Mutating an antibody Fv against the THUMP domain of a tRNA sulfurtransferase

Our target was the THUMP domain of tRNA sulfurtransferase from Aliivibrio salmonicida: NQVLTAVTHTPGIHHTLEVKQTAFADMHDIYEQCLEMNREIIEGKTFCVRVKRRGTHPFTSIELERYVGGGLNQAVESAKVKLKNPDVTVKFEVENEKLNLVIAR

We began with this Fv, its heavy chain (HC) and light chain (LC) each numbered sequentially: VH: DVKLVESGGGLVKPGGSLKLSCAASGFTFSKYDMSWVRQTPEKRLEWVAIIIVIENETYYSDSVKGRFTISRDNAKNTLYLQMSSLKSEDTAMYYCTRLGDDYVTYPYMAYWGQGTSVTVSS VL: DIQMTQSPASLSASVGETVTITCRASGNILIFLAWYQQKQGKSPQLLVYNANNLADGVPSRFSGSGSGTQYSLKINSLQPEDFGSYYCQHYASLPLTFGGGTKLEIK

Every structure and binding outcome here was computed, not measured.

For the first variant, HC Y106F with LC N28D, we expected weaker binding than for the starting design, our initial template. HC Y106, in CDR-H3, had rested against target R66 and G70 and hydrogen bonded to the G70 backbone, while LC N28, in CDR-L1, lay against target H28. The mutations removed a hydroxyl and added a negative charge. The variant could not be placed reliably on the target, and we could not blame either change alone.

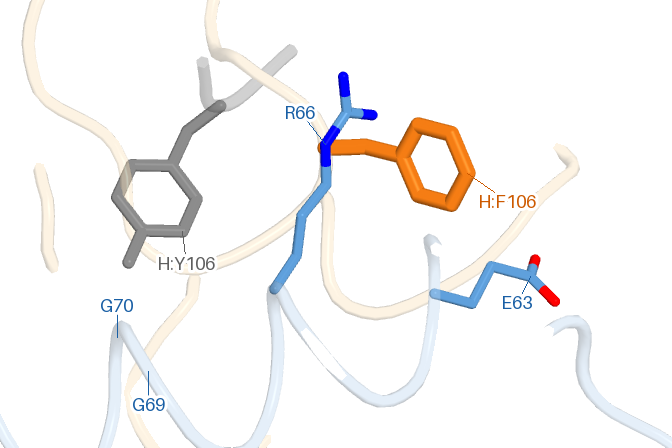
HC Y106F laid onto the template's pose, with the old side chain in gray, the new one in orange, and target E63, R66 and G70 in blue. The close-ups each come from a single predicted structure, whose polar contacts are dashed; a bond that most other predictions lack is treated as absent in the text.

The predicted effect of HC Y103F on binding was negative. This CDR-H3 tyrosine had packed against V81 and L83 in a target loop. Phenylalanine keeps the ring and would seem to suit such nonpolar neighbors, yet no trustworthy pose emerged. The hydroxyl may have mattered, but the contacts did not show why.

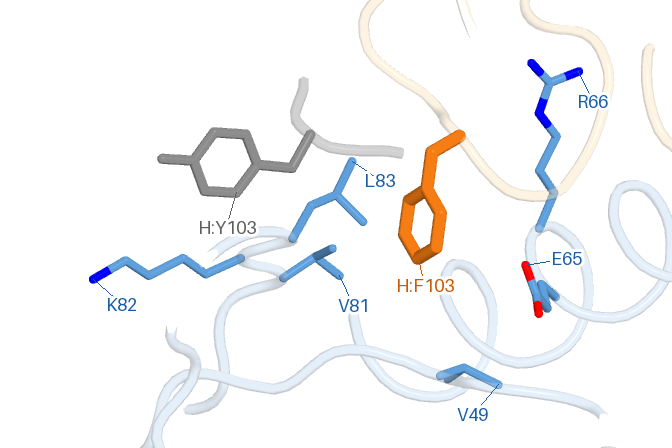
HC Y103F laid onto the template's pose, near target R66, V81 and L83.

We then evaluated LC N28I together with LC F32G, and the computed call was unfavorable. In CDR-L1, N28 had met target H28, and F32 had covered Y67 and G70 on a target helix. A helical glycine leaves a flat patch where a ring can lie, so removing the ring plausibly cost packing. With paired mutations and no dependable structure, that remained an inference.

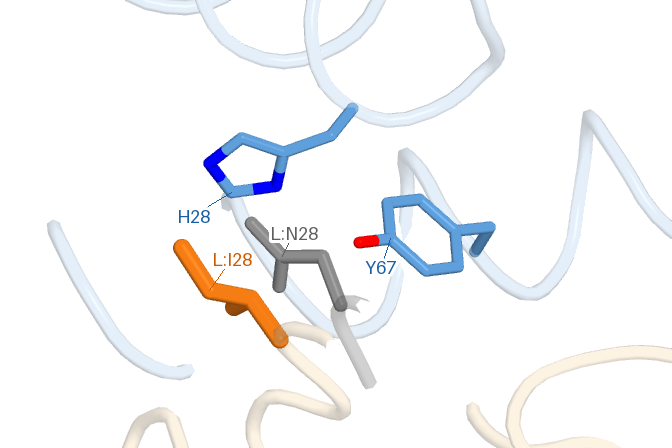
LC N28I beside target H28 and Y67.

Next to the template, the LC L94K variant was predicted to bind worse. LC L94, in CDR-L3, had hydrogen bonded to target E63 through its backbone. You might imagine lysine adding a salt bridge to that glutamate, but the complex was too uncertain to show one. A nearby opposite charge was apparently not enough.

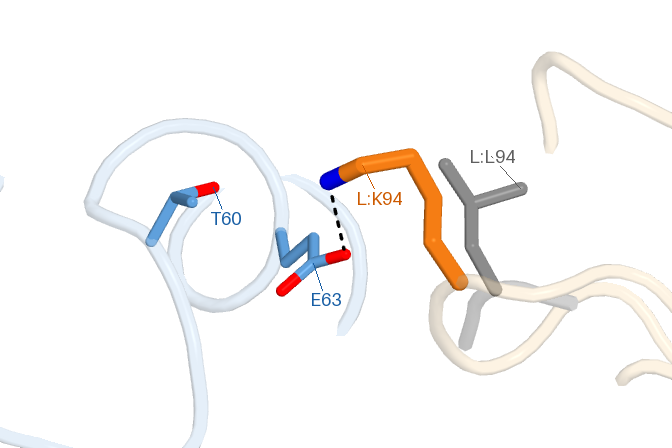
LC L94K beside target T60 and E63.

In the next variant, LC L30Q lowered predicted binding. This CDR-L1 leucine had nestled against target Y31 and Y67. Glutamine is of similar size but polar, and probably made a poorer partner for those aromatic rings, although we had no reliable pose to check.

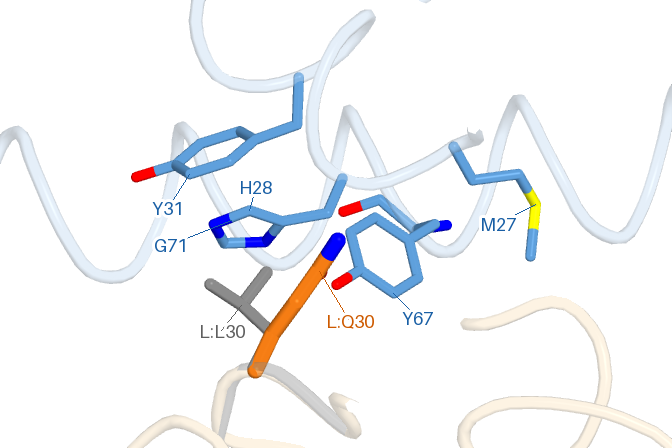
LC L30Q superposed on the template's pose, among target H28, Y31, Y67 and G71.

With HC D33E in place, the binder was expected to bind the target more readily. The aspartate in CDR-H1 had formed a salt bridge with target R66, and glutamate kept it. The charge was the same, so the extra methylene perhaps let the carboxylate reach the arginine more comfortably. This variant became the template.

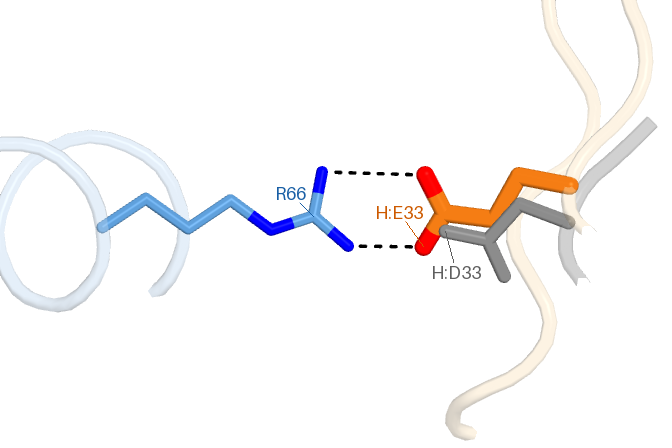
HC D33E beside target R66.

For the HC I52Y variant, we expected much weaker binding than for that new template. The isoleucine, in CDR-H2, had only grazed target I62 and R66. With tyrosine there, the prediction settled on no convincing arrangement. The larger ring may have lacked room, since a light contact need not mean an empty pocket.

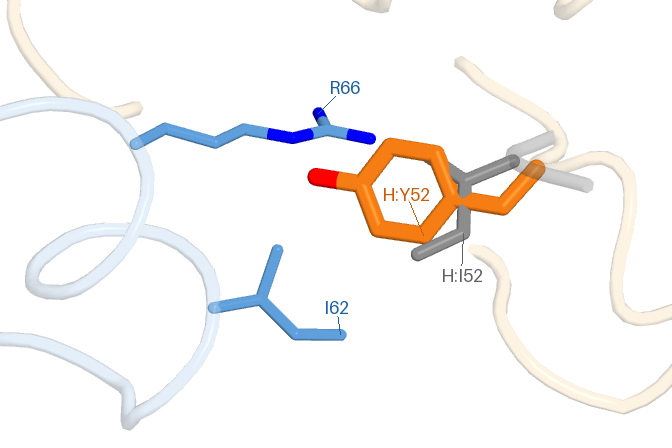
HC I52Y laid onto the template's pose, near target I62 and R66.

The modelled effect of LC S93Y on binding was strongly negative. This CDR-L3 serine had sat just within reach of target M27 and E63. Here too a bulky ring replaced a smaller side chain and left the pose uncertain. Crowding was a reasonable guess, but the contacts could not establish it.

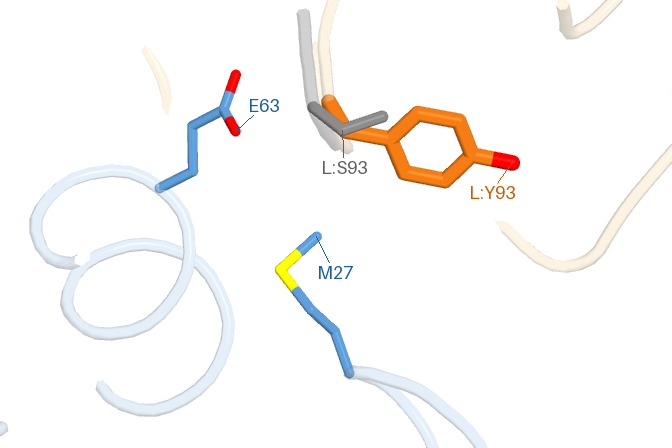
LC S93Y beside target M27 and E63.

When LC L30G was evaluated, the prediction was very unfavorable. Glycine removed the whole side chain that had lain against target Y31 and Y67, and no credible complex was found. Taken with the glutamine result, this suggested that the target's tyrosines needed a nonpolar partner. Glycine may also have loosened CDR-L1.

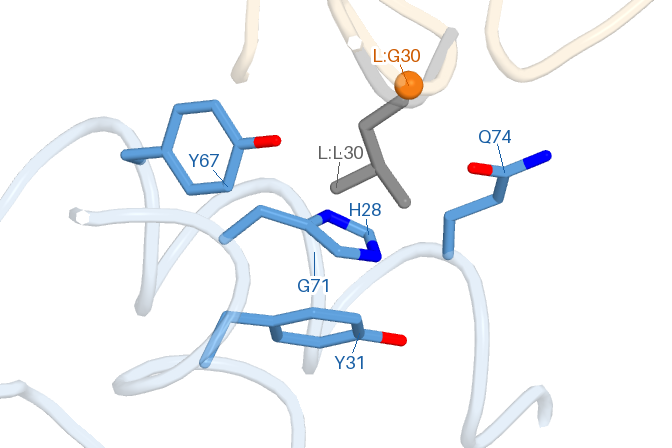
LC L30G superposed on the template's pose, among target H28, Y31, Y67 and G71.

Compared with the template, the variant carrying HC T105G and LC I29K was predicted to bind better. HC T105 had only brushed target R66 in the template, whereas glycine made a backbone hydrogen bond to it, as the threonine had in the starting design. LC I29 had hardly reached target Y67, whereas lysine formed a salt bridge with D26 in a target loop.

The neighbors adjusted as well. HC E57 gained packing against target I62, HC V104 against target N73, and LC L30 against target H28, while LC N28 let go of H28 and LC I31 left target Q74. A more flexible CDR-H3 and the new charge pair could each have helped, but we could not separate them. Both mutations went into the template.

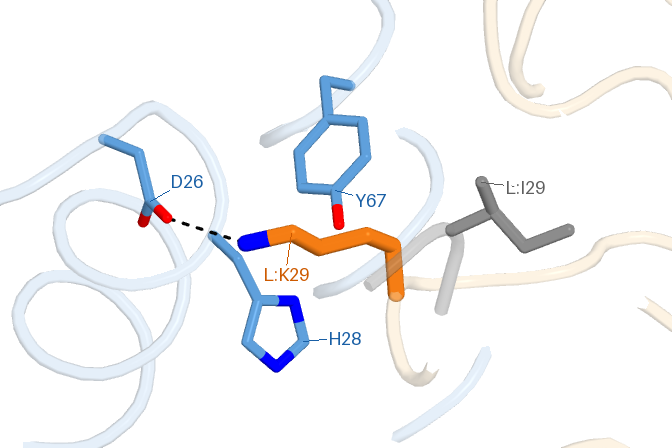
LC I29K with target D26, H28 and Y67.

Next, HC E33D with LC F32Q sharply lowered predicted binding. Back at aspartate, HC position 33 lost its salt bridge to target R66, although aspartate had managed one at the start. LC F32 had covered target G70 and Q74, and glutamine kept only G70. Among other changes, HC Y103 moved from target L83 to V81, and HC V104 lost target N73. The shorter acid, the missing ring or both could have been responsible.

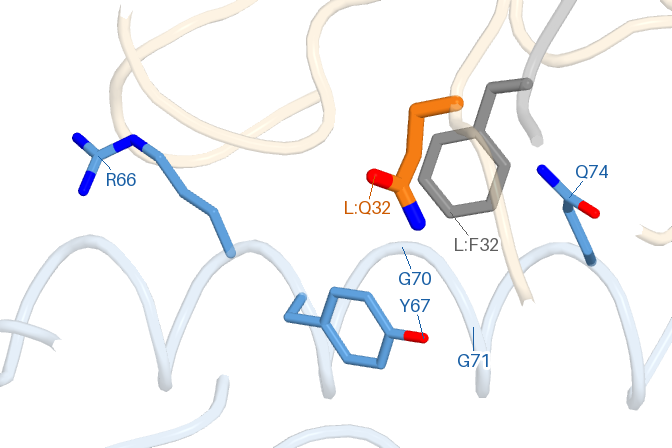
LC F32Q with target Y67, G70, G71 and Q74.

Given LC N50V, the binder was expected to bind less readily. This CDR-L2 asparagine had hydrogen bonded to target Q74. Valine, whose side chain cannot do that, merely skimmed target N73 and Q74. Contacts elsewhere came and went, with HC Y106 gaining a hydrogen bond to target E63 and LC F32 losing Q74. The weakened hold on Q74 seemed the simplest explanation.

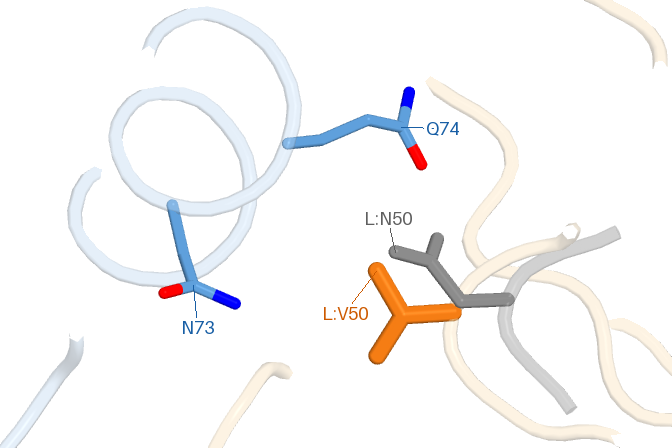
LC N50V beside target N73 and Q74.

For HC I54L combined with LC L30M, we expected binding far weaker than the template's. In CDR-H2, leucine met target I62 just as isoleucine had. In CDR-L1, methionine retained the packing against target H28, Y31, Y67 and G71, but the backbone hydrogen bond to Y67 disappeared. HC E57 also lost target I62 and LC F32 lost target Q74, while CDR-H3 gained contacts. Side-chain shape may have mattered, though these modest changes did not fully explain so large a drop.

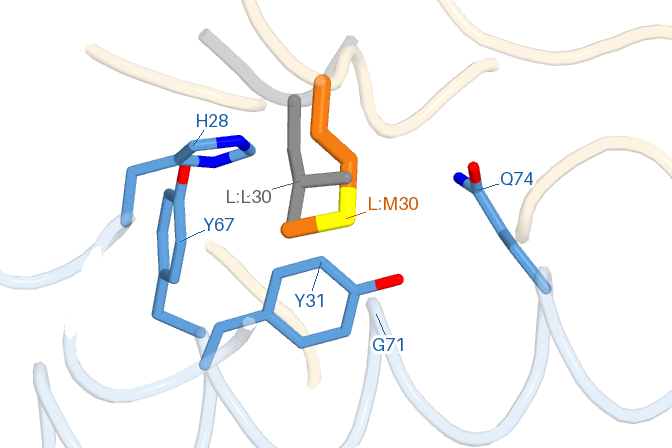
LC L30M among target H28, Y31, Y67 and G71.

The computed effect of HC G105H with LC F32L was negative. Histidine gave up the glycine's backbone hydrogen bond and scarcely met target R66. Leucine kept the phenylalanine's contact with target G70 but not with Q74. The pose shifted, too, and packing was lost at target I62, N73 and H28. Added bulk in CDR-H3 or the loss of a flat ring in CDR-L1 might have moved the binder.

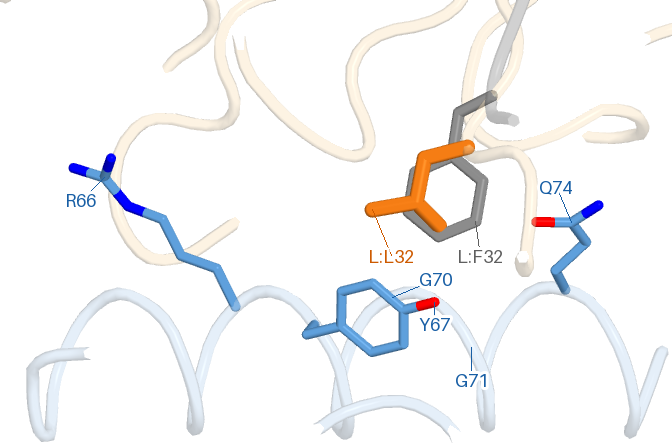
LC F32L with target Y67, G70, G71 and Q74.

HC V104L and LC L30F were evaluated together, and the predicted verdict was strongly unfavorable. HC V104 had sat against target G70 and N73, and LC L30 among target H28, Y31, Y67 and G71, with its backbone bonded to Y67. Both replacements were nonpolar but larger, and the variant had no well-defined placement. Either could have overfilled a snug site.

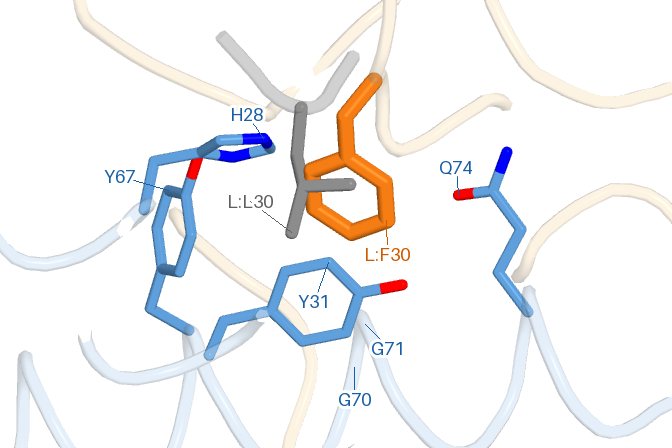
LC L30F among target H28, Y31, Y67 and G71.

Next to the template, the variant with HC Y106F alone was predicted to bind better. By now the tyrosine packed only against target R66, without its original hydrogen bond to G70. Phenylalanine spread across target I62, E63 and R66. LC A92 and LC L94 also gained packing against target Y67 and E63, respectively, while HC E57 lost I62.

Shedding a hydroxyl that no longer had a target partner may have let the ring settle. Recall that this mutation had fared worse in our first variant, where LC N28D or the different template could have made the difference. This time it was carried forward.

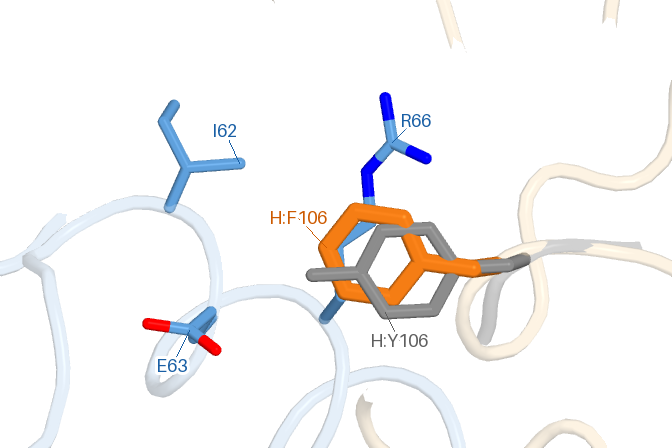
HC Y106F with target I62, E63 and R66.

On that template, HC V53T kept predicted binding about steady. Neither valine nor the similarly shaped threonine made a lasting target contact from this CDR-H2 position, which probably explained the tolerance. A hydrogen bond appeared between the backbones of HC G105 and target R66, but brought no clear benefit, and the template kept its valine.

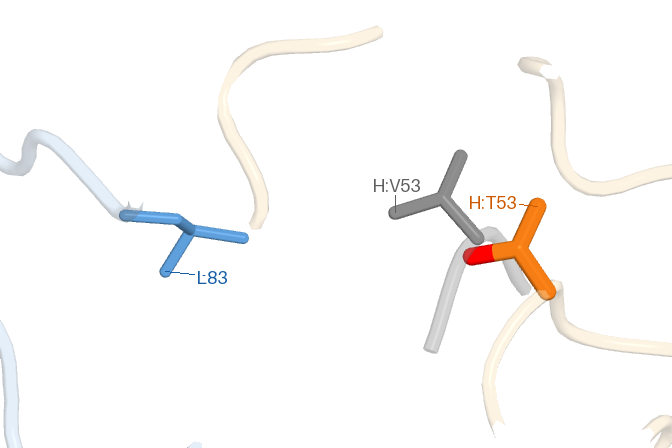
HC V53T shown with target L83.

So the best design carried HC D33E, HC T105G, HC Y106F and LC I29K. It was predicted to bind far better than the starting design, with moderate confidence in the modelled interface. This was its sequence: VH: DVKLVESGGGLVKPGGSLKLSCAASGFTFSKYEMSWVRQTPEKRLEWVAIIIVIENETYYSDSVKGRFTISRDNAKNTLYLQMSSLKSEDTAMYYCTRLGDDYVGFPYMAYWGQGTSVTVSS VL: DIQMTQSPASLSASVGETVTITCRASGNKLIFLAWYQQKQGKSPQLLVYNANNLADGVPSRFSGSGSGTQYSLKINSLQPEDFGSYYCQHYASLPLTFGGGTKLEIK

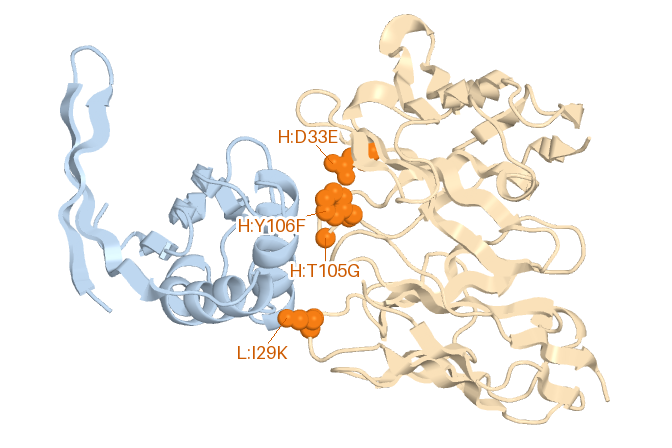
The whole final complex, with the target in pale blue, the binder in pale orange, and the side chains that differ from the start as orange spheres.

What, then, did this target want from a binder? Around its helical R66, the predictions favored the longer acid, glutamate, at HC 33 for a salt bridge, and a backbone hydrogen bond from HC 105, where glycine served. In that setting they preferred phenylalanine at HC 106, lying across target I62, E63 and R66. HC I54 and HC Y59 added packing at I62, with Y59 also hydrogen bonding to target T60. The compact HC V104 covered target G70 and N73, and tyrosine was preferred to phenylalanine at HC 103, beside target L83.

On the light chain, the predictions favored leucine at LC 30 against target H28, Y31, Y67 and G71, an aromatic ring at LC 32 over target G70, G71 and Q74, and a hydrogen-bonding side chain at LC 50 for Q74. Lysine at LC 29 paired with target D26, although its benefit was seen only together with HC T105G.

The predictions argued against tyrosine at HC 52 or LC 93, lysine at LC 94, valine at LC 50, and glutamine or glycine at LC 30. Every other replacement of LC L30, and every replacement of LC F32, also fared worse, though always alongside a second mutation. Overall, they favored preserving that light-chain packing while refining the fit around target R66.